# A nanobody interface on ribosomal protein bS16

The nanobody covered a surface rich in arginine and lysine on small ribosomal subunit protein bS16 from Gammaproteobacteria. Its CDR3 lay along the target's first strand, CDR1 and CDR2 met neighbouring loops and an aromatic patch, and the framework rested against a helix.

Target sequence: MVKIRLARYGNKKRPFYKIVAADSRFSRDGRFIEQLGYFNPLSKDITTSLQININRIIYWKQNGAQISDRSNKLIKLFKKNKATL

Starting nanobody: EVQLVESGGGLVQAGGSLRLFCAASGFTFSDSVMAWLRQAPGKRREWVADIYINGFALYADSVKDRFTISRDNAKNTVSLQMNSLKPEDTAIYFCARERDVPGVVYESDDEAYDYWGQGTQVTVSS

Predicted structure:
């Protein structure tokens, strides 16, 4: 089962996240099918801190993928920020 | 060694407010992403809010505009101000620390956290 969720990267003091499509059977080794975006919570500029490929989100959702609550919130934030730009 | 101790739970009427506190010890608190999650009877543990090391906060839609997460790095505490409480907010509330192991893809939101407190009960009467 494919799920859209966060993968934590970066160092202990510098969290950085990728938004990924990943098979639930392979989540332990950091393996994923596709990177769909990224989130840098420490960036000073909100427009550069969060980037998401919405077309790929739609593709995976249409193919039955579930979206984690944290990923879904980031997707909503990205859409809100893009709408105001 | 790592300890997270929640407090501030209780019984409150709908529309009321509560403030939860989490005291952290046994790790470098200022380096950690912290969170609140909750578990209602018969339900899976649900993500409520994250707070990042720079104070940026992210909230679940179910609590948006009603809850405020904050942190005090000098006192090693996380707080959750809960306003306009609803019966649906009834749950055990857990303070949690996010894992800091890079390259891990979490299966579910609650797998993102490696340490939890005992929880504090919040009950909202109608």
């Amino acid at each position: 089962m494919v799920k859209i969720r966060l993968a934590r990267y970066g160092n202990k003091k510098r969290p950085f996240y990728k938004i990924v499509a990943a098979d639930s059977r392979f989540s332990r080794d950091g393996r994923f099918i596709e990177q769909l975006g990224y989130f840098n919570p420490l960036s000073k500029d909100i427009t550069t801190s969060l980037q998401i490929n919405i077309n790929r989100i739609i593709y995976w959702k249409q193919n039955g993928a579930q979206i984690s609550d944290r990923s879904n919130k980031l997707i909503k934030l990205f859409k809100k920020n893009k709408a105001t730009l | 060694e790592v300890q997270l101790v929640e407090s501030g739970g209780g019984l409150v009427q709908a529309g009321g407010s509560l403030r939860l506190f989490c005291a952290a010890s046994g790790f470098t608190f200022s380096d950690s992403v912290m969170a609140w999650l909750r578990q209602a009877p018969g339900k899976r543990r649900e993500w409520v809010a994250d707070i990042y090391i720079n104070g940026f906060a992210l909230y679940a839609d179910s609590v948006k505009d009603r809850f405020t997460i904050s942190r005090d790095n000098a006192k090693n505490t996380v707080s959750l101000q809960m306003n306009s409480l609803k019966p649906e907010d009834t749950a055990i509330y857990f303070c949690a620390r996010e894992r800091d192991v890079p390259g891990v893809v979490y299966e579910s939101d609650d797998e993102a956290y490696d340490y939890w407190g005992q929880g504090t009960q919040v009950t909202v009467s109608s």

All structures and binding changes described here were computed, and none was measured experimentally. Residues are numbered sequentially along each chain, without an antibody numbering scheme. Every substitution was in the binder, and each round was built on and compared with the parent, the best design up to that point.

## CDR3 and the target's strands

Round 1 combined Phe56Tyr in CDR2 with Pro102Ala and Val104Met in CDR3, and predicted binding was essentially unchanged relative to the parent. Either ring at position 56 rested on target Phe39. Ala102 gave up proline's packing against target Tyr9, while Met104 kept the backbone hydrogen bond with target Arg8 and reached Arg28. The parent was retained.

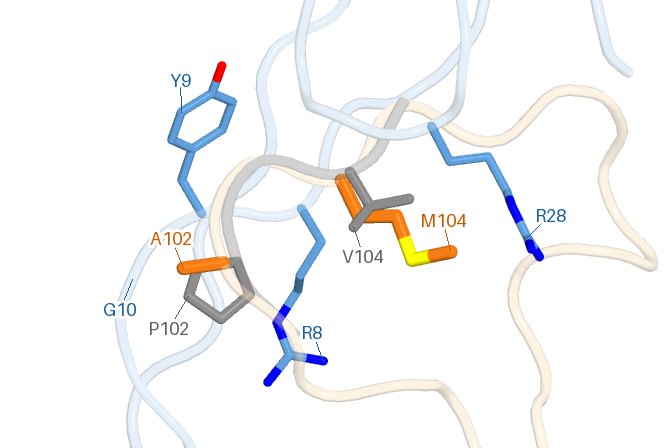
Val104Met and Pro102Ala, with old side chains in gray, new ones in orange, and target Arg8, Tyr9, Gly10 and Arg28 in blue. Throughout, dashed lines are the polar contacts of just the one model drawn; the text follows the consensus of the predictions, so the two can differ.

In round 2, the interaction between the target and the Pro102Ala, Val104Ile, Val105Ile variant was predicted to be unaffected. The larger Ile105 extended valine's contacts to target Ala22, Ser27 and Phe32, but position 102 lost its packing on target Tyr9 and position 104 its backbone bond with target Arg8. None was kept.

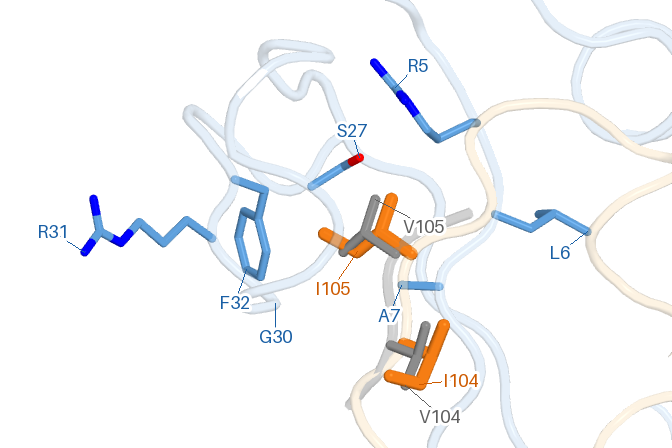
Val105Ile and Val104Ile among target Arg5, Ala7, Ser27, Gly30 and Phe32.

For predicted binding to the target, Tyr106Ser in round 3 was inconsequential and was not adopted. Serine lost the ring's contact with target Arg8 but preserved the backbone hydrogen bond to Arg5, suggesting that the ring was dispensable.

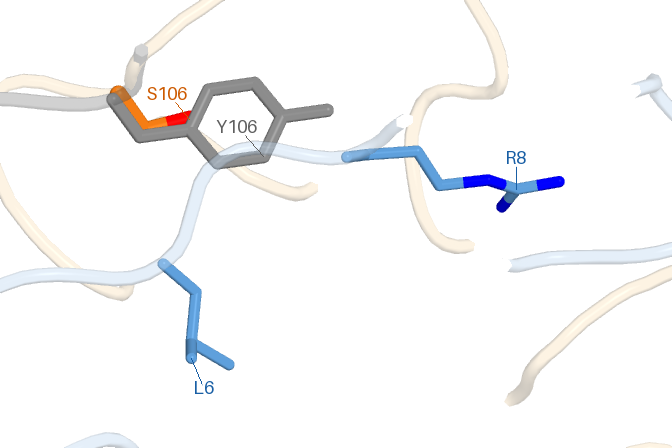
Tyr106Ser beside target Leu6 and Arg8.

## Charged and nonpolar contacts across the CDRs

Round 4 paired Val33Gln in CDR1 with Asp50Gln in CDR2, and predicted binding weakened greatly. In the parent, which was retained, Val33 touched target Pro15 and Asp50 formed a salt bridge with target Arg70. The variant could not be placed reliably. Losing the charge pair or making a nonpolar contact polar could each have been responsible.

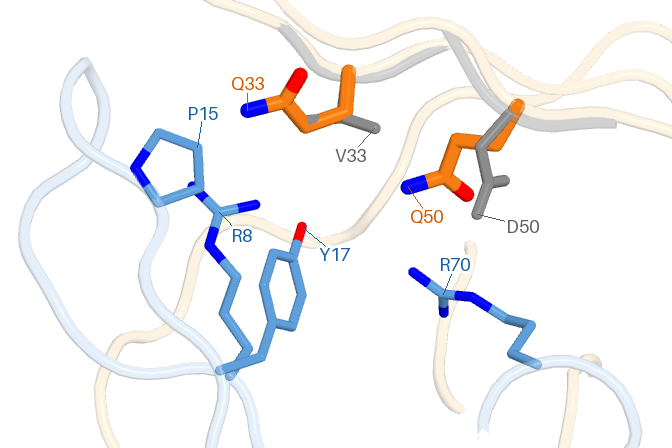
Val33Gln and Asp50Gln overlaid on the parent's pose, with target Arg8, Pro15, Tyr17 and Arg70.

The modelled interaction with round 5's variant, Asp100Tyr, Val105Thr and Ser108Asp in CDR3, was little affected. Tyr100 spread from target Lys12 onto Arg8 and Asn11, Thr105 traded some packing for hydrogen bonds to target Arg5 and Ser27, and Asp108 formed a salt bridge with target Lys3. Losses elsewhere, including binder Arg99's backbone bond to target Arg8, may have offset these additions. The parent stayed.

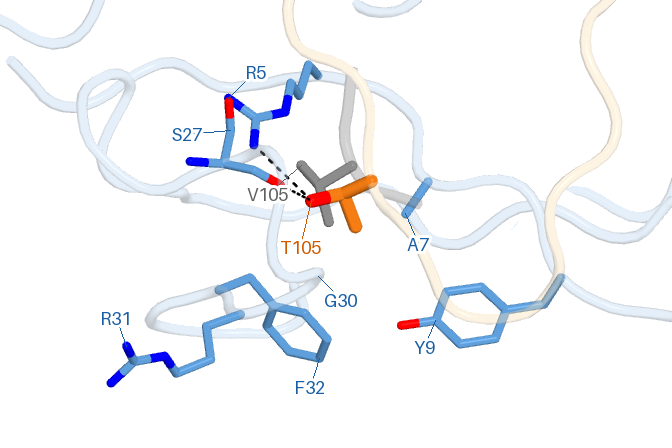
Val105Thr with target Arg5, Ala7, Ser27 and Gly30.

For predicted binding, round 6's Ile53Trp, Leu58Trp and Asp109Gln were very harmful and were dropped. In the parent's CDR2, Ile53 lay against target Lys13 and Leu42, and Leu58 against Lys73, Leu74 and Leu77 of the target helix. In CDR3, Asp109 hydrogen-bonded to target Ser68 and the backbone of Asp69 and Arg70. No dependable pose emerged, so crowding by tryptophan and loss of those bonds remained only possible explanations.

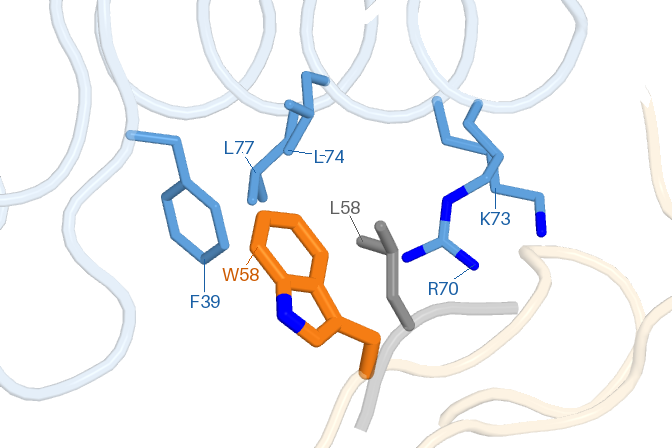
Leu58Trp with target Phe39, Arg70, Lys73, Leu74 and Leu77.

Round 7 introduced Ile53Gln, Glu98Leu and Glu107Tyr, and computed binding fell far below that of the parent, which stayed. In CDR3, Glu98 had formed salt bridges with target Arg8 and Arg70 and a hydrogen bond to Tyr17, while Glu107 had touched target Ser24. Leucine cannot replace Glu98's polar bonds, a plausible cause, but the variant's placement was uncertain and no substitution was isolated.

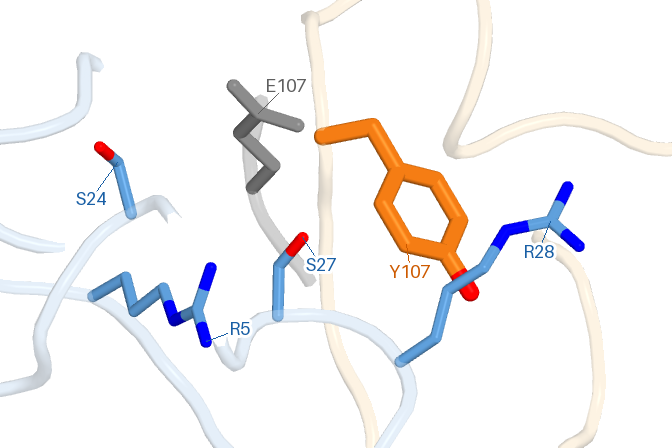
Glu107Tyr near target Arg5, Ser24, Ser27 and Arg28.

In round 8, the interaction between the target and the Asp31Glu, Glu98Trp, Glu107Tyr variant was predicted to suffer. Asp31 in CDR1 had rested against target Lys13. The discarded variant gave no trustworthy pose, though a bulky neutral ring at position 98 seemed a poor replacement for an acid between target arginines.

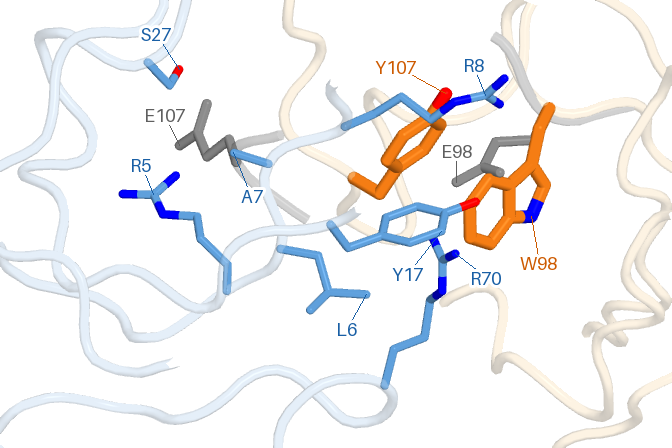
Glu107Tyr and Glu98Trp overlaid on the parent's pose, with target Arg5, Arg8, Tyr17 and Arg70.

For expected binding, Asp31Pro with Glu98Tyr in round 9 was harmful, and neither was kept. The pose was again unresolved. Removal of binder Glu98 was common to this loss and the previous two, which implicated its carboxylate, although it was never replaced alone.

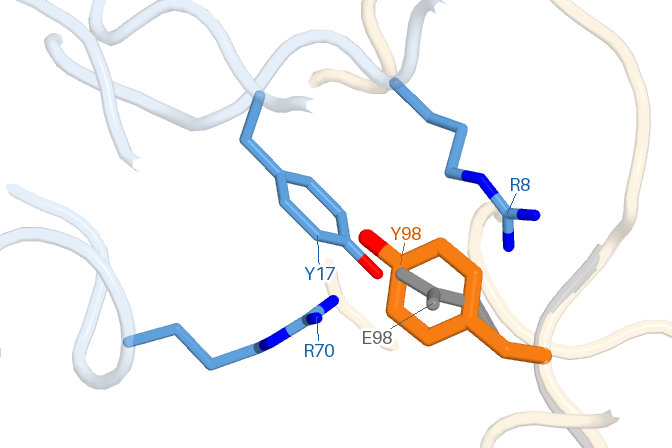
Glu98Tyr overlaid on the parent's pose, with target Arg8, Tyr17 and Arg70.

Round 10 made Glu107Asn alone, leaving predicted binding about level with the parent. Asparagine kept the backbone bond to target Lys3 and added hydrogen bonds to target Arg5 and the Ser24 backbone. A negative charge appeared unnecessary here, and the parent stood.

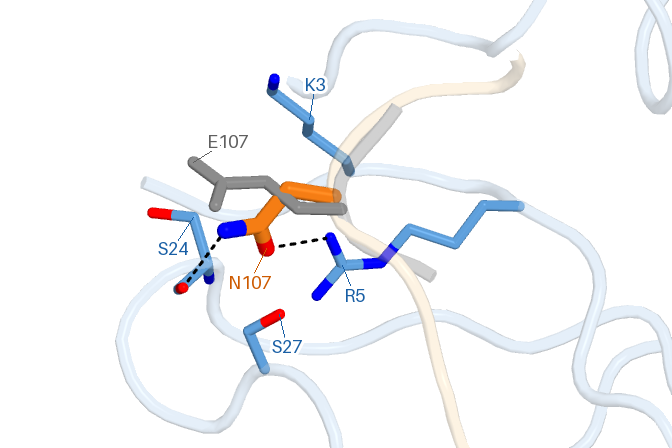
Glu107Asn with target Lys3, Arg5, Ser24 and Ser27.

## CDR2 and the target's loops

In round 11, the interaction between the target and the Phe56Asn variant was predicted to benefit. Phenylalanine had leaned on target Phe39, whereas asparagine hydrogen-bonded to the backbone of target Pro41. A small amide probably suited this loop because it could pair with exposed main chain. Elsewhere, binder Asp109 gained a salt bridge with target Arg70. This variant became the parent.

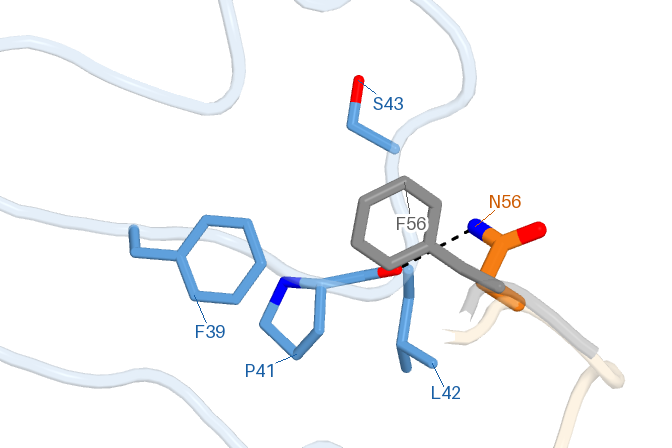
Phe56Asn beside target Phe39, Pro41, Leu42 and Ser43.

For predicted binding to the target, Ile53Gln with Pro102Ile in round 12 was highly beneficial. Gln53 stayed against target Lys13, exchanged Leu42 for Pro15, and hydrogen-bonded to the Lys12 backbone. Ile102 settled on target Tyr9, which proline only grazed in this parent. Either could have contributed, and both were carried forward. Ile53Gln had also appeared in round 7, so that loss probably came from its companions.

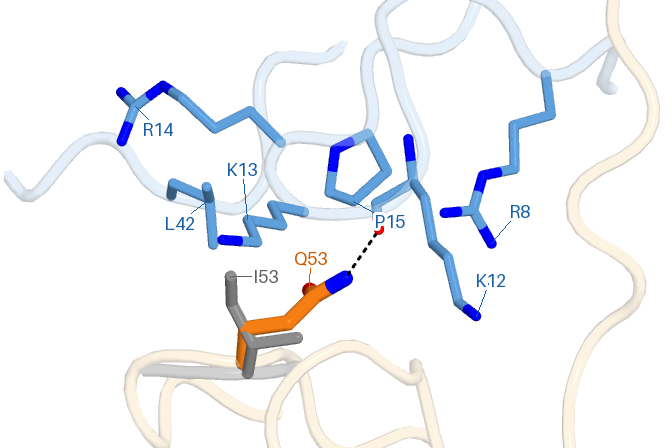
Ile53Gln with target Lys12, Lys13, Pro15 and Leu42.

Round 13 combined Asn54Gln and Asp109Thr, and modelled binding weakened relative to the parent. Gln54 still touched target Leu42 but lost the hydrogen bond to its backbone. Thr109 remained against target Arg70 without aspartate's salt bridge or hydrogen bonds. Packing alone apparently did not replace these polar contacts, and the pair was dropped.

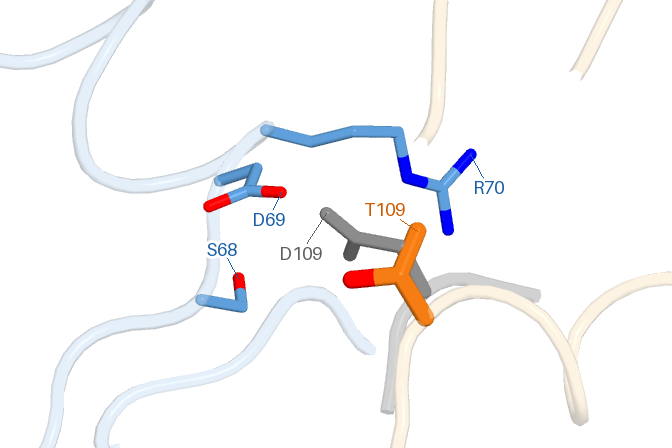
Asp109Thr beside target Ser68, Asp69 and Arg70.

## The loops around target Arg28 and Lys12

The interaction with round 14's variant, Val104Tyr, Val105His and Asp109Gln, was predicted to suffer. Tyr104 gained a hydrogen bond to target Arg28, and His105 bonded to target Arg5 and the backbone of Phe26 and Arg31. Gln109, however, kept only its packing on target Arg70. The loss of aspartate's bonds may have outweighed the additions, although the larger rings could also have carried a cost. The parent remained.

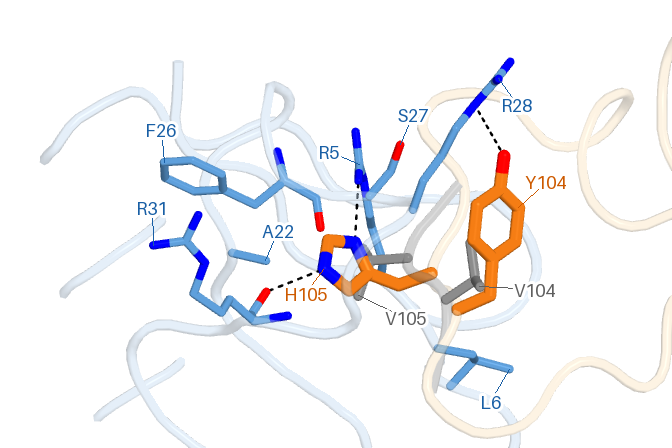
Val105His and Val104Tyr among target Arg5, Phe26, Ser27, Arg28 and Arg31.

For computed binding, Asp31Ser in round 15 made little difference and was not kept. Serine held the contact with target Lys12 and lost that with Lys13, suggesting that this CDR1 position needed no acid despite the nearby lysines.

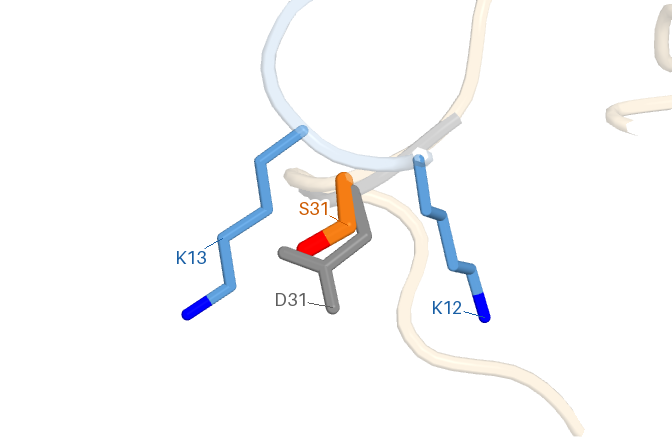
Asp31Ser next to target Lys12 and Lys13.

Round 16 brought Gln53Leu and Glu98Trp, and predicted binding weakened sharply against the parent, which was retained. No reliable pose was available. Leucine lacks the amide that had bonded to the backbone of target Lys12, and tryptophan lacks the charge that had paired with target Arg8 and Arg70, so both were plausible causes.

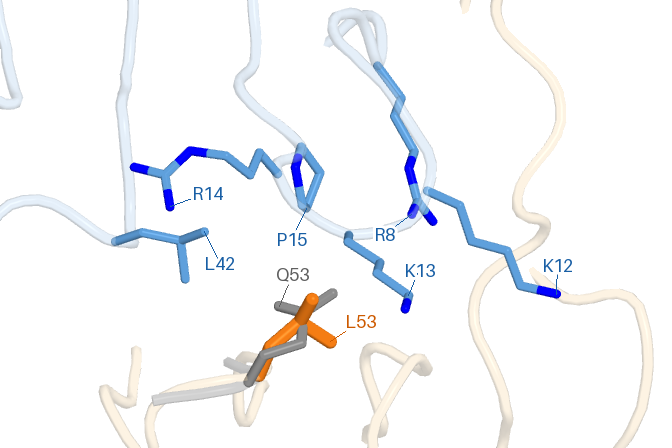
Gln53Leu with target Lys12, Lys13, Pro15 and Leu42.

## The target helix and neighbouring surface

In round 17, the interaction between the target and the Tyr59Asp, Val101Glu, Tyr113Arg variant was predicted to benefit. Asp59 in CDR2 kept its backbone bond to target Lys73 and added a salt bridge with it. In CDR3, Glu101 scarcely reached target Arg8, and Arg113 brought a positive charge near target Arg70. Salt bridges also appeared from binder Arg44 to target Asp69 and from binder Asp100 to target Lys12. Asp59 offered the most direct explanation, though it was not isolated. All three substitutions entered the parent.

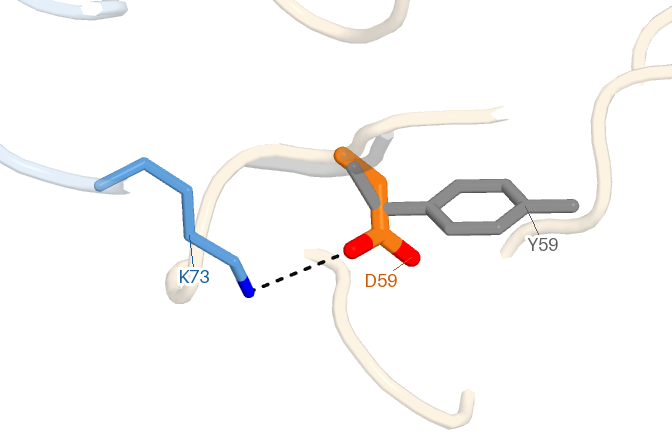
Tyr59Asp beside target Lys73.

For predicted binding, the reversions Ile102Pro and Arg113Tyr in round 18 were inconsequential, so the parent stood. Proline lost packing on target Tyr9 and Asn11, tyrosine removed the like charge near target Arg70, and the salt bridges of binder Arg44 and Asp100 disappeared. Unless these effects cancelled, Ile102 and Arg113 had probably contributed little to the earlier gains.

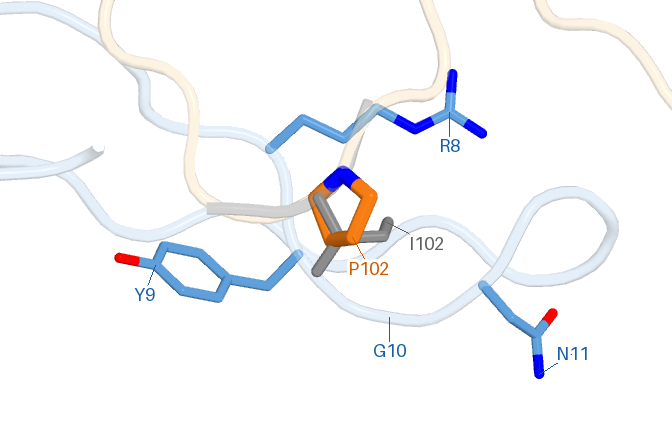
Ile102Pro with target Arg8, Tyr9, Gly10 and Asn11.

Round 19 placed Tyr52Phe, Asn56Tyr and Asp59Tyr in CDR2, and predicted binding weakened relative to the parent. Phe52 preserved the contacts with target Tyr17, Phe39 and Pro41. Tyr56 exchanged hydrogen bonds to the backbone of target Pro41, Leu42 and Ser43 for packing on Phe39, and Tyr59 lost the salt bridge with target Lys73. These polar losses seemed the likelier causes, and the variant was set aside.

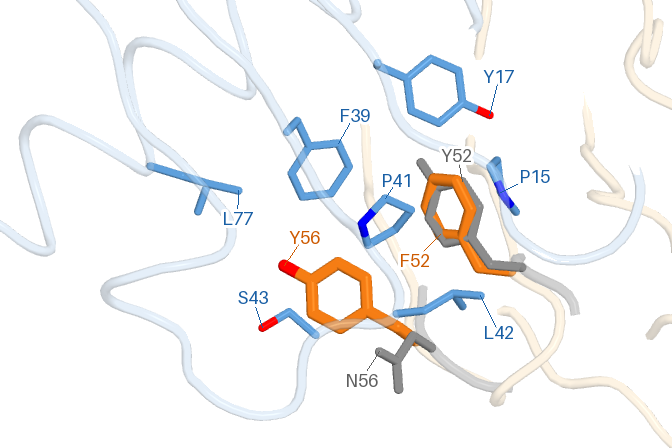
Tyr52Phe and Asn56Tyr with target Tyr17, Phe39, Pro41, Leu42 and Ser43.

## The whole interface

The best design came from round 17 and carried Ile53Gln, Phe56Asn, Tyr59Asp, Val101Glu, Pro102Ile and Tyr113Arg. It was predicted to bind far better than the starting nanobody, with a confidently modelled interface.

Final nanobody: EVQLVESGGGLVQAGGSLRLFCAASGFTFSDSVMAWLRQAPGKRREWVADIYQNGNALDADSVKDRFTISRDNAKNTVSLQMNSLKPEDTAIYFCARERDEIGVVYESDDEARDYWGQGTQVTVSS

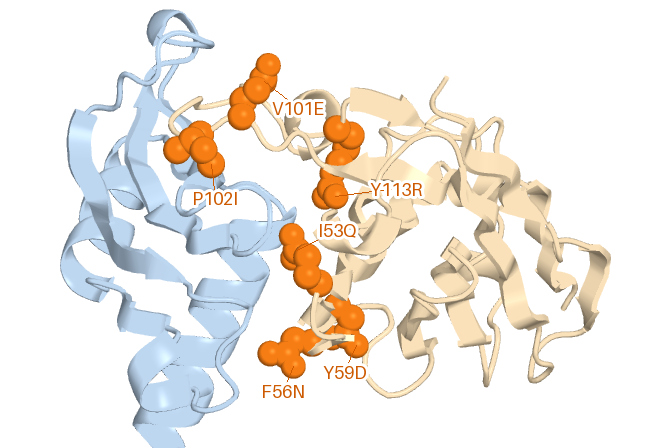
The final complex, with the target in pale blue, the binder in pale orange and side chains that differ from the start as orange spheres.

The predictions favored acids placed directly against the target's basic residues: binder Glu98 between target Arg8 and Arg70, binder Asp50 and Asp109 at target Arg70, and binder Asp59 and Asp61 at the helix lysines. They also favored CDR2 amides, Gln53, Asn54 and Asn56, bonded to the backbone of the target's loops, alongside an aromatic ring at binder position 52. Among the gains, only that of Asn56 was shown by a lone substitution.

Binder positions 31, 102 and 104 to 107 tolerated some variation, and extra contacts around 104 to 107 brought no predicted gain. The predictions disfavored variants that removed the acid at 50, 98 or 109, put tryptophan at 53 and 58, or returned rings to 56 and 59, although each of these changes came with others.